Engineer: The surface this nanobody covers on the bacterial ribosomal-protein-alanine N-acetyltransferase spans a helix, several strands and neighbouring loops, mixing aromatic side chains with charged ones.

The target sequence is: MSEESWGEPTPGAFGQGLTVRRARPEDLDAIMAVETRAHHHPWQRESFAREFTLEWSRIWVVCADDEIAGFLAFWRVLDELHILDVAVHPDFQRRGIARALLQMLLALGQAHEVVAVLLEVRVSNAPALGLYKSLGFKRMGRRKRYYEDGEDAWVMCAELG

The starting nanobody is: EVQLVESGGGLVQPGRSLTLSCAASGFSILRYAMGWYRQAPGKQRELVAAILGDRTNYADSVKGRFTISRDNAKNSIYLQMNSLRPEDTALYYCARIGPNPNNPESDYWGQGTQVTVSS

Modelled complex:
């Protein structure tokens, strides 16, 4: 598989009416709308804009017709994948969208000789912690005062292969 | 403690070349995105070049003229700037480019090195 073509999502991981594709710069406003509704501490718009300029960065969007219901942003760092952000619009939550996106990322990693998938998550985020643990992520460390408001992060890792 | 120290700036004539260097300490550059930003007077800071592993990225205004590189053994990155133009005049910052913009320690910056291109 060409290095320029890696990071494309595999179709068909979702229920009817939902499709997944690689994000385009034209999706930025819709991504921001999801981000601001899903997170108490959303990224700035400029931070997402930067991701479209980086060759190691990918954003996947899940579309419900012409709406973006959720997204997953990640980097490829050598033989690792690093999850940057995952969000699902409140109107589309509890339909398994975040789980499906994460499962697709794990499968992508296995297909490209990735040895680990890593993330940071707020120690207070019990729903995310539960989701990540159910997908095989394990706590590997804790970063003190990692977030701007002083909250710690768990570092979690899912080993592949 | 993370530190980034730039060097190699100066005053040069248009069409000439400079090489900027950045020595990193407190972490290994191997597993981080590293880059060069610049800020000209009265302008917003802009990403000029970035490197992660074997992958590089350049602003359109410098493609074909600037080359970013790294030396893992020296824990350093470099910016080779060729065919310099007056509009390249700026303060150039070495940066560790972090994945989490809500973490104030996600991005780290050097103090900058001045590049001035004039006759």
């Amino acid at each position: 598989m060409s290095e320029e073509s890696w990071g494309e999502p595999t179709p068909g991981a979702f229920g009817q009416g939902l499709t997944v594709r690689r994000a385009r710069p034209e999706d930025l406003d819709a991504i921001m709308a999801v981000e601001t509704r899903a997170h108490h501490h959303p990224w700035q718009r400029e931070s997402f804009a930067r991701e479209f300029t980086l060759e190691w960065s990918r954003i996947w969007v899940v579309c419900a017709d012409d709406e973006i219901a959720g997204f997953l942003a990640f980097w490829r760092v050598l033989d690792e994948l690093h999850i940057l952000d995952v969000a699902v619009h409140p109107d589309f939550q509890r339909r398994g969208i975040a789980r499906a996106l994460l499962q697709m990322l794990l499968a992508l990693g296995q297909a490209h000789e990735v040895v680990a998938v890593l993330l940071e998550v707020r120690v207070s985020n019990a729903p995310a912690l539960g989701l990540y643990k159910s997908l095989g992520f394990k706590r590997m460390g804790r970063r003190k005062r990692y977030y701007e408001d002083g909250e710690d992060a768990w570092v979690m890792c899912a080993e592949l292969g | 403690e993370v530190q980034l120290v730039e060097s190699g700036g100066g005053l040069v004539q248009p069409g000439r070349s400079l090489t900027l260097s950045c020595a990193a300490s407190g972490f290994s550059i191997l597993r981080y995105a590293m880059g060069w930003y610049r800020q000209a007077p009265g302008k917003q800071r802009e990403l000029v070049a970035a490197i992660l592993g074997d992958r590089t990225n350049y602003a359109d205004s410098v493609k074909g003229r600037f080359t970013i590189s790294r030396d893992n053994a020296k824990n350093s990155i470099y910016l080779q700037m060729n065919s310099l133009r007056p509009e390249d005049t700026a303060l150039y910052y070495c940066a560790r480019i972090g994945p989490n913009p809500n973490n104030p320690e996600s991005d780290y910056w050097g103090q900058g090195t001045q590049v001035t291109v004039s006759s």

Analyst: All the structures and outcomes we discuss are computed predictions, and none is an experimental measurement. Numbering runs sequentially along each chain, without an antibody scheme. Every substitution is in the binder, and each mutant is built on and compared with the incumbent, the best design so far.

Engineer: Take L30F with D107T. Leu30 in CDR1 rests against the target's Leu78, and Asp107 in CDR3 forms a salt bridge with the target's Arg50. Is this mutant predicted to bind better or worse than the start?

Analyst: Far worse, so the start remains the incumbent. The mutant has no reliable placement on the target, leaving no new contacts to read. Threonine cannot supply the charge for that salt bridge, which is a plausible cause, but this pair does not separate the two substitutions.

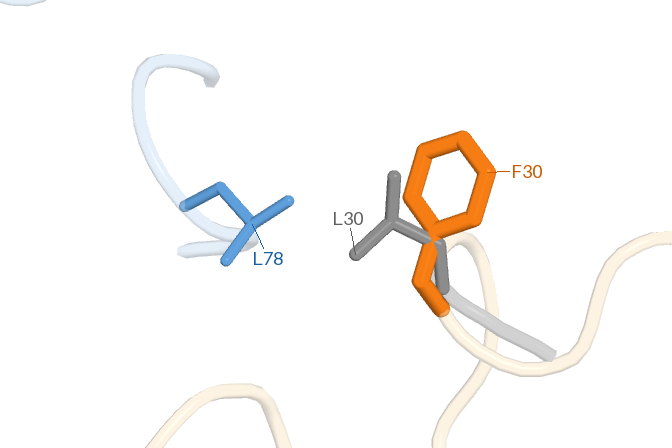
L30F overlaid on the earlier design's pose beside target Leu78, with the old side chain gray, the new one orange and the target blue. In every panel, a dashed line is a polar contact in that particular model; the text goes by what most predictions agree on, which may be fewer bonds.

Engineer: Ser106 in CDR3 has no steady contact with the target. Does S106Y improve predicted binding?

Analyst: No, it is predicted to bind far worse, and serine stays. No dependable bound arrangement emerges. A bulky ring might disturb this version of the loop, but the contacts offer no explanation.

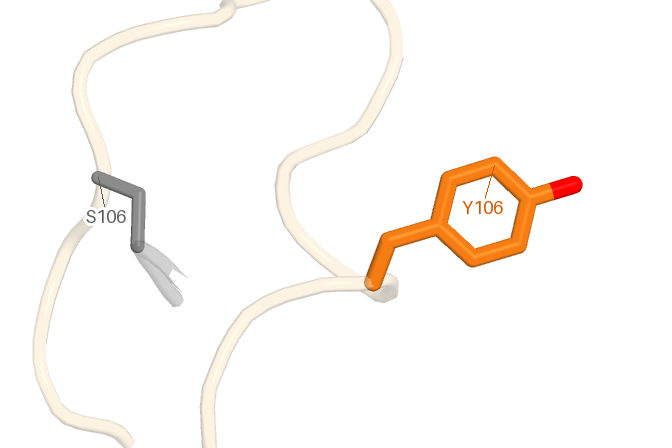
S106Y overlaid on the earlier design's pose, with no target residue near enough to draw.

Engineer: P99M and N103S both change CDR3. Pro99 lies against the target's Trp75 and Leu84, while Asn103 touches the target's Tyr146 and hydrogen-bonds to its backbone. Would a colleague be right to expect weaker binding, or not?

Analyst: No, predicted binding is far stronger, and this becomes the incumbent. Met99 keeps both contacts and adds the target's His82. Ser103 preserves what asparagine does, and the binder's Pro104 gains contact with target Tyr147. A longer, flexible side chain at 99 probably fills the space over the strands better, though either substitution could contribute.

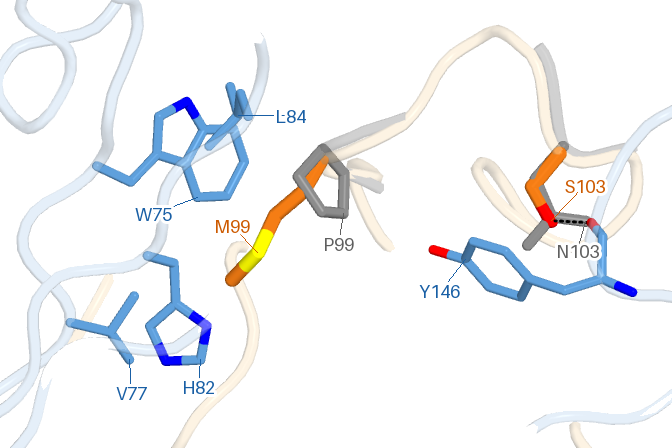
P99M and N103S with target Trp75, Val77, His82, Leu84 and Tyr146.

Engineer: Asn102 in CDR3 hydrogen-bonds to the backbone of target His41, and its own backbone pairs with that of target Glu148. Is predicted binding lower or higher after N102D?

Analyst: Much lower, with no trustworthy pose, so asparagine stays. Aspartate has nearly the same shape, but its side chain cannot donate a hydrogen bond. It also brings negative charge near Glu148, and either effect could unsettle the loop.

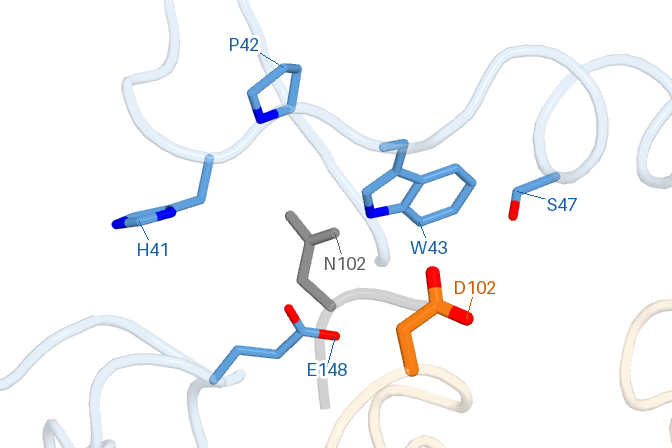
N102D with target His41, Pro42, Trp43, Ser47 and Glu148.

Engineer: In CDR3, Pro101 sits against the target's Trp43 and Ser47, and Asp107 pairs with its Arg50. Would P101L with D107E be expected to bind better or worse than the incumbent?

Analyst: Worse in the prediction, so neither is kept. Leu101 retains Ser47 but loses Trp43, Glu107 only grazes Arg50, and the binder's Pro104 loses target Tyr147. Keeping the negative charge does not preserve the salt bridge here. Glutamate's extra length or the loss of proline's rigidity may be responsible.

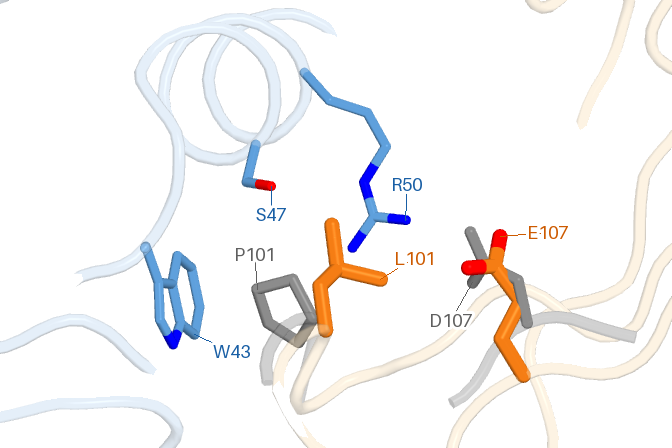
P101L and D107E with target Trp43, Ser47 and Arg50.

Engineer: Also in CDR3, Ile97 contacts target Arg50, and Met99 covers target Trp75, His82 and Leu84. Does I97F with M99Y improve modelled binding?

Analyst: No, modelled binding is worse, and the incumbent stands. Both rings keep those partners, and the binder's Asn102 gains a hydrogen bond to the backbone of target Pro42. However, the binder's Gly98 loses its backbone hydrogen bond to Arg50. The larger side chains flanking it may shift the main chain.

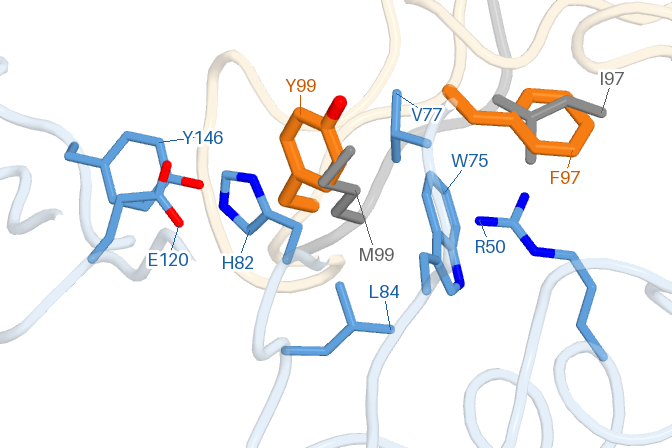
I97F and M99Y with target residues including Arg50, Trp75, His82 and Leu84.

Engineer: Consider I51L with N102F. Ile51 in CDR2 brushes target Trp56, and Asn102 links the target's His41 and Glu148 backbones. If a colleague expects poorer binding, do the predictions agree?

Analyst: Yes, predicted binding is far poorer, and the pair is dropped. Leu51 still only brushes Trp56. Phe102 leans on target Pro42 and Trp43 but makes neither hydrogen bond, and the binder's Pro104 loses target Tyr147. Together with N102D, this suggests that asparagine's polar links are hard to replace.

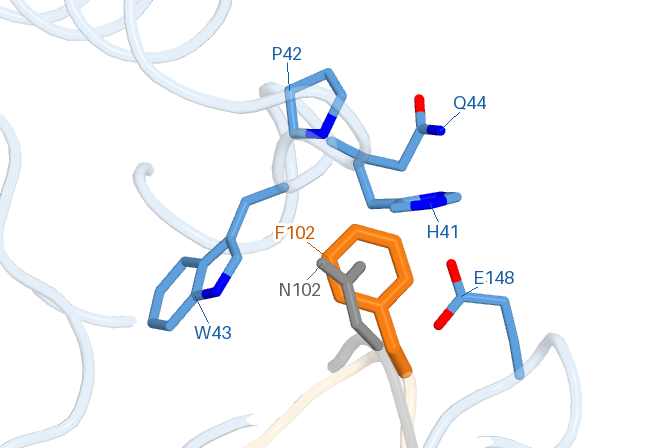
N102F with target His41, Pro42, Trp43, Gln44 and Glu148.

Engineer: Pro104 in CDR3 nestles against the target's Tyr147 and Glu148. Is computed binding lower or higher after P104D?

Analyst: Much lower, so proline stays. The mutant finds no convincing position on the target. It probably suffers from losing a ring that restrains the loop, from placing an acid beside Glu148, or from both.

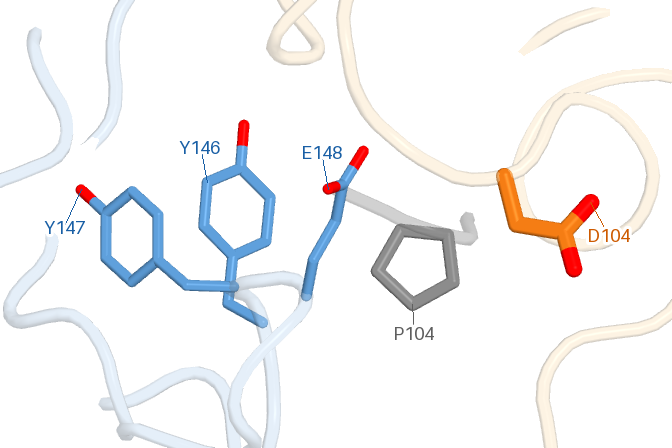
P104D with target Tyr146, Tyr147 and Glu148.

Engineer: Arg55 in CDR2 forms a salt bridge with target Glu3 and also touches the target's Glu55, Trp56 and positively charged Arg76. Would R55L be predicted to bind better or worse?

Analyst: Better, making it the new incumbent. Leu55 keeps the packing against target Glu55 and Trp56 while giving up Glu3 and Arg76. Relief from repulsion between the two arginines seems to outweigh the lost salt bridge.

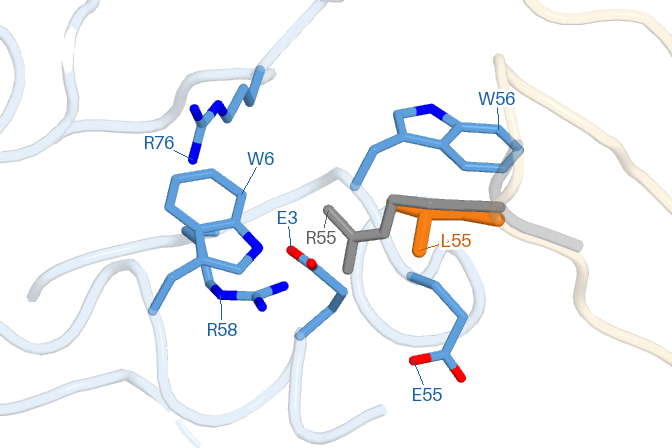
R55L with target residues including Glu3, Glu55, Trp56 and Arg76.

Engineer: Ser103 in CDR3 touches target Tyr146 and hydrogen-bonds to its backbone. Does S103K raise predicted affinity?

Analyst: No, predicted affinity falls, and serine is retained. Lys103 still lies against Tyr146 and hydrogen-bonds to it, but no longer to its backbone. Asparagine and serine both make that backbone bond, so a short polar side chain probably suits the spacing better.

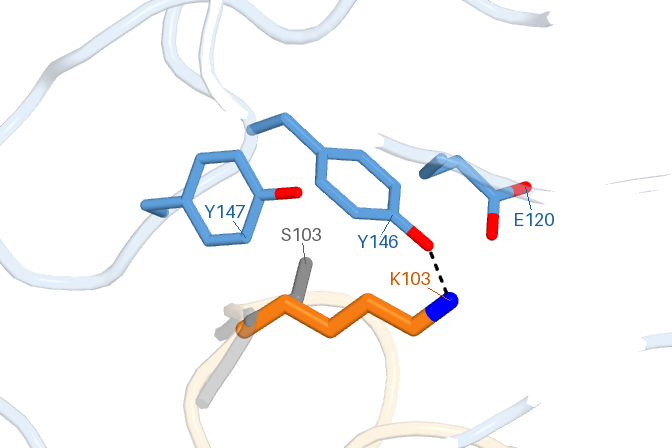
S103K with target Glu120, Tyr146 and Tyr147.

Engineer: R31K changes Arg31 in CDR1, which only skims target Val77 in this incumbent. Suppose a colleague expects weaker binding. Does that hold?

Analyst: Yes, it is predicted to be weaker, so arginine stays. Lys31 makes glancing contacts with target Val77, Leu78 and Glu80, which do little to explain the drop. In the starting design, arginine forms salt bridges with target Asp79 and Glu80, so its broader charged group may suit that acidic patch.

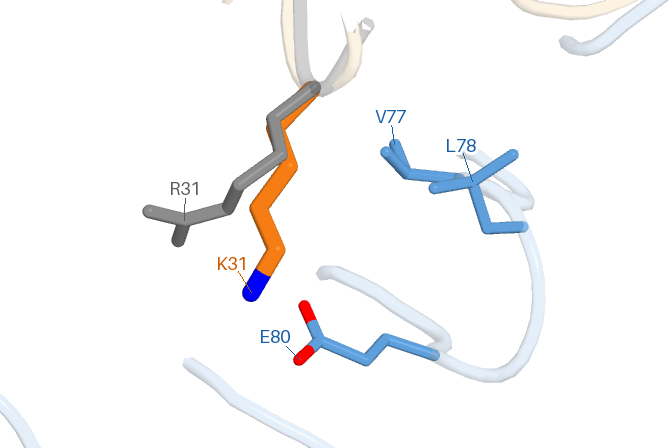
R31K with target Val77, Leu78 and Glu80.

Engineer: Ala50 in CDR2 sits against target Trp56, and Asn102 bonds to target His41 and Glu148. Is modelled binding lower or higher after A50M with N102G?

Analyst: Lower, and neither is carried forward. Met50 reaches target Leu54 as well as Trp56, while Gly102 has no lasting contact. The binder's Leu47 and Ser106 pick up target Arg50 and Tyr146, respectively, but its Ala33 loses Trp56, and its Gly98 and Asp107 lose their bonds to Arg50. The interface appears to shift, with new packing failing to repay the lost polar links.

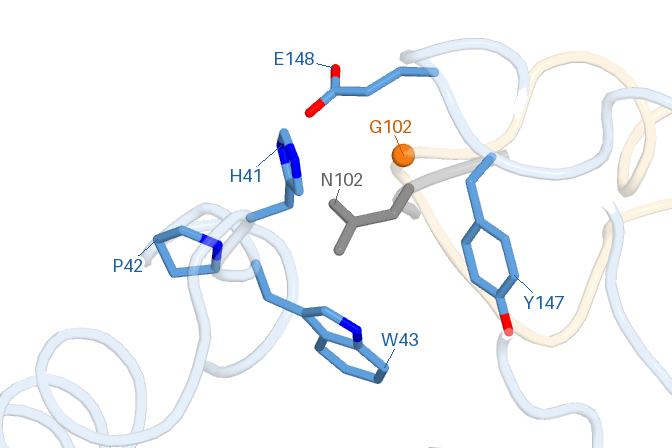
N102G with target His41, Pro42, Trp43, Tyr147 and Glu148.

Engineer: Ala33 in CDR1 meets target Trp56 and Trp75, and Leu52 in CDR2 meets target Trp56 and Val77. Would A33L with L52H be expected to bind better or worse?

Analyst: Far worse by prediction, with no reliable docked arrangement, so the incumbent stands. Leucine may crowd the tryptophans, and histidine may be too polar for this hydrophobic patch. The two effects cannot be separated here.

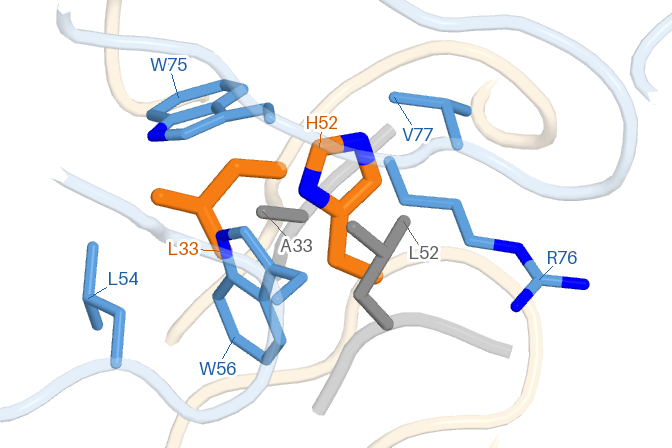
A33L and L52H with target Leu54, Trp56, Trp75, Arg76 and Val77.

Engineer: Leu52 has those same contacts, and Asn100 in CDR3 rests on target Tyr146. Does L52Y with N100Y improve predicted binding?

Analyst: No, it is predicted to bind far worse, and both are dropped. Tyr52 adds target Trp75, while Tyr100 moves to target Leu84 and Glu120 and hydrogen-bonds to the Ile83 backbone there. The binder's Ile97 and Pro104 also gain packing. However, its Ser103 loses the bond to the Tyr146 backbone, and its Leu55 and Asn57 lose target Glu55 and Leu54, respectively. Accommodating the rings may cost the fit elsewhere.

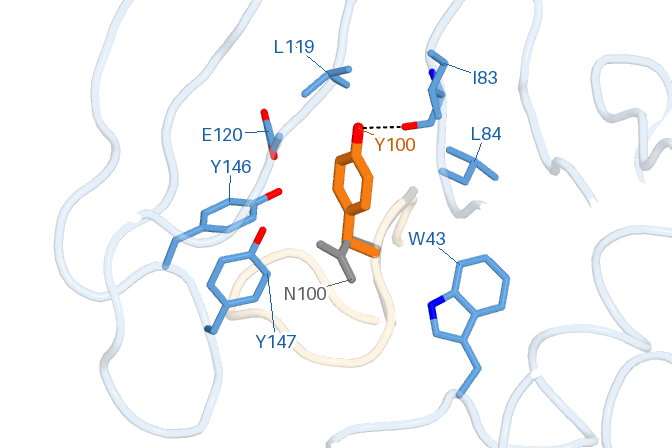
N100Y with target residues including Ile83, Leu84, Glu120 and Tyr146.

Engineer: L30Y changes Leu30 in CDR1, now in only faint contact with target Leu78. Would the predictions support a colleague who expects poorer binding?

Analyst: No, predicted binding is comparable, and leucine stays. Tyr30 packs more fully against Leu78, but that extra contact appears to count for little.

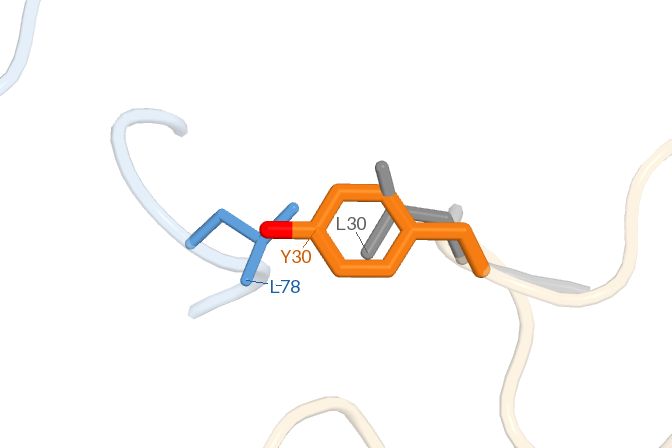
L30Y with target Leu78.

Engineer: In CDR2, Ile51 grazes target Trp56, while Asn57 touches target Leu54 and hydrogen-bonds to the backbone of target Thr53. Is computed binding lower or higher after I51L with N57T?

Analyst: Higher, and both join the incumbent. Leu51 and Thr57 make essentially the same contacts as their predecessors, so the contacts do not explain the gain. A subtle improvement in the shape of CDR2 is possible, but neither substitution can take the credit alone.

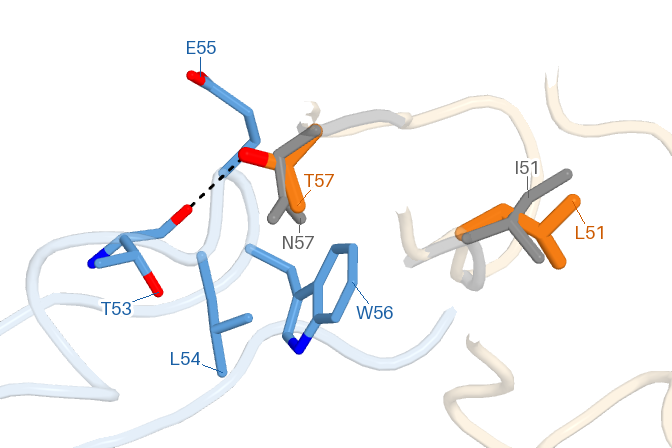
I51L and N57T with target Thr53, Leu54, Glu55 and Trp56.

Engineer: Ser106 in CDR3 still lacks a steady partner on the target. Would S106Y be predicted to bind better or worse than this incumbent?

Analyst: Better, so it is kept. Tyr106 lies against target Arg50 and hydrogen-bonds to it. The binder's Glu105 gains a salt bridge with target Arg143, and its Leu52 reaches target Trp75. The same substitution fares far worse in the starting design, so the intervening changes presumably let the loop present the ring usefully.

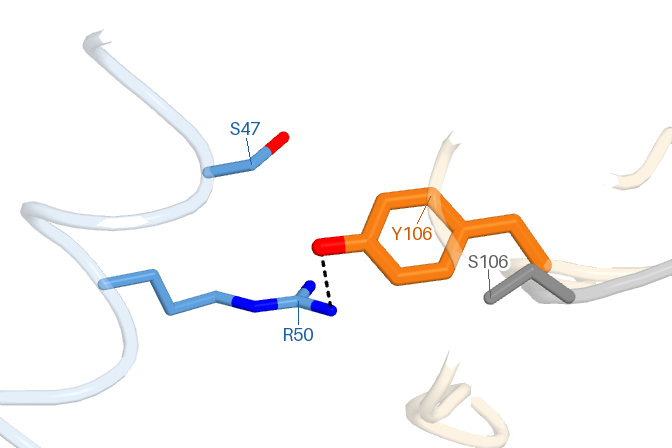
S106Y with target Ser47 and Arg50.

Engineer: Leu30 in CDR1 still just reaches target Leu78. Does L30F alone improve modelled binding?

Analyst: No, modelled binding stays about the same, and the incumbent is unchanged. Phe30 settles against Leu78, but the binder's Arg31 loses its salt bridge with target Asp79, perhaps an even trade. This points toward D107T as the problem in the earlier pairing, although the backgrounds differ.

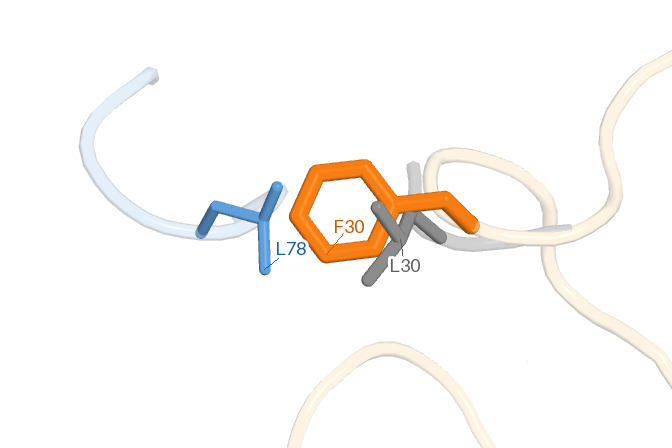
L30F with target Leu78.

Engineer: Which design comes out best overall?

Analyst: The one carrying I51L, R55L, N57T, P99M, N103S and S106Y. It is predicted to bind far better than the start, with a confidently modelled interface.

Its sequence is: EVQLVESGGGLVQPGRSLTLSCAASGFSILRYAMGWYRQAPGKQRELVAALLGDLTTYADSVKGRFTISRDNAKNSIYLQMNSLRPEDTALYYCARIGMNPNSPEYDYWGQGTQVTVSS

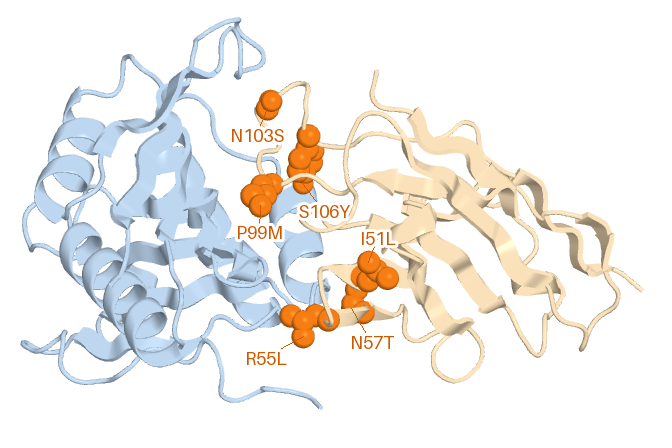
The whole final complex, with the target pale blue, the binder pale orange and side chains that differ from the start as orange spheres.

Engineer: So what does this target want from a binder?

Analyst: The predictions favor compact hydrophobic side chains around the target's Trp56 and Trp75, supplied by the binder's Ala33, Ala50, Leu52 and Leu55, with flexible Met99 extending to target His82 and Leu84. The binder's Arg31 complements target Asp79 and Glu80, and its Thr57 bonds to the backbone of target Thr53. Binder position 30 tolerates aromatic rings without benefiting.

In CDR3, they favor prolines at 101 and 104, asparagine at 102 and a short polar residue at 103, the last two bonding to the target's backbone. The target's Arg50 is held by the binder's Gly98 backbone, Asp107, framework Tyr37 and, in a suitable background, Tyr106. They disfavor positive charge near target Arg76, acids at binder positions 102 and 104, and added bulk that gains packing at the expense of backbone hydrogen bonds.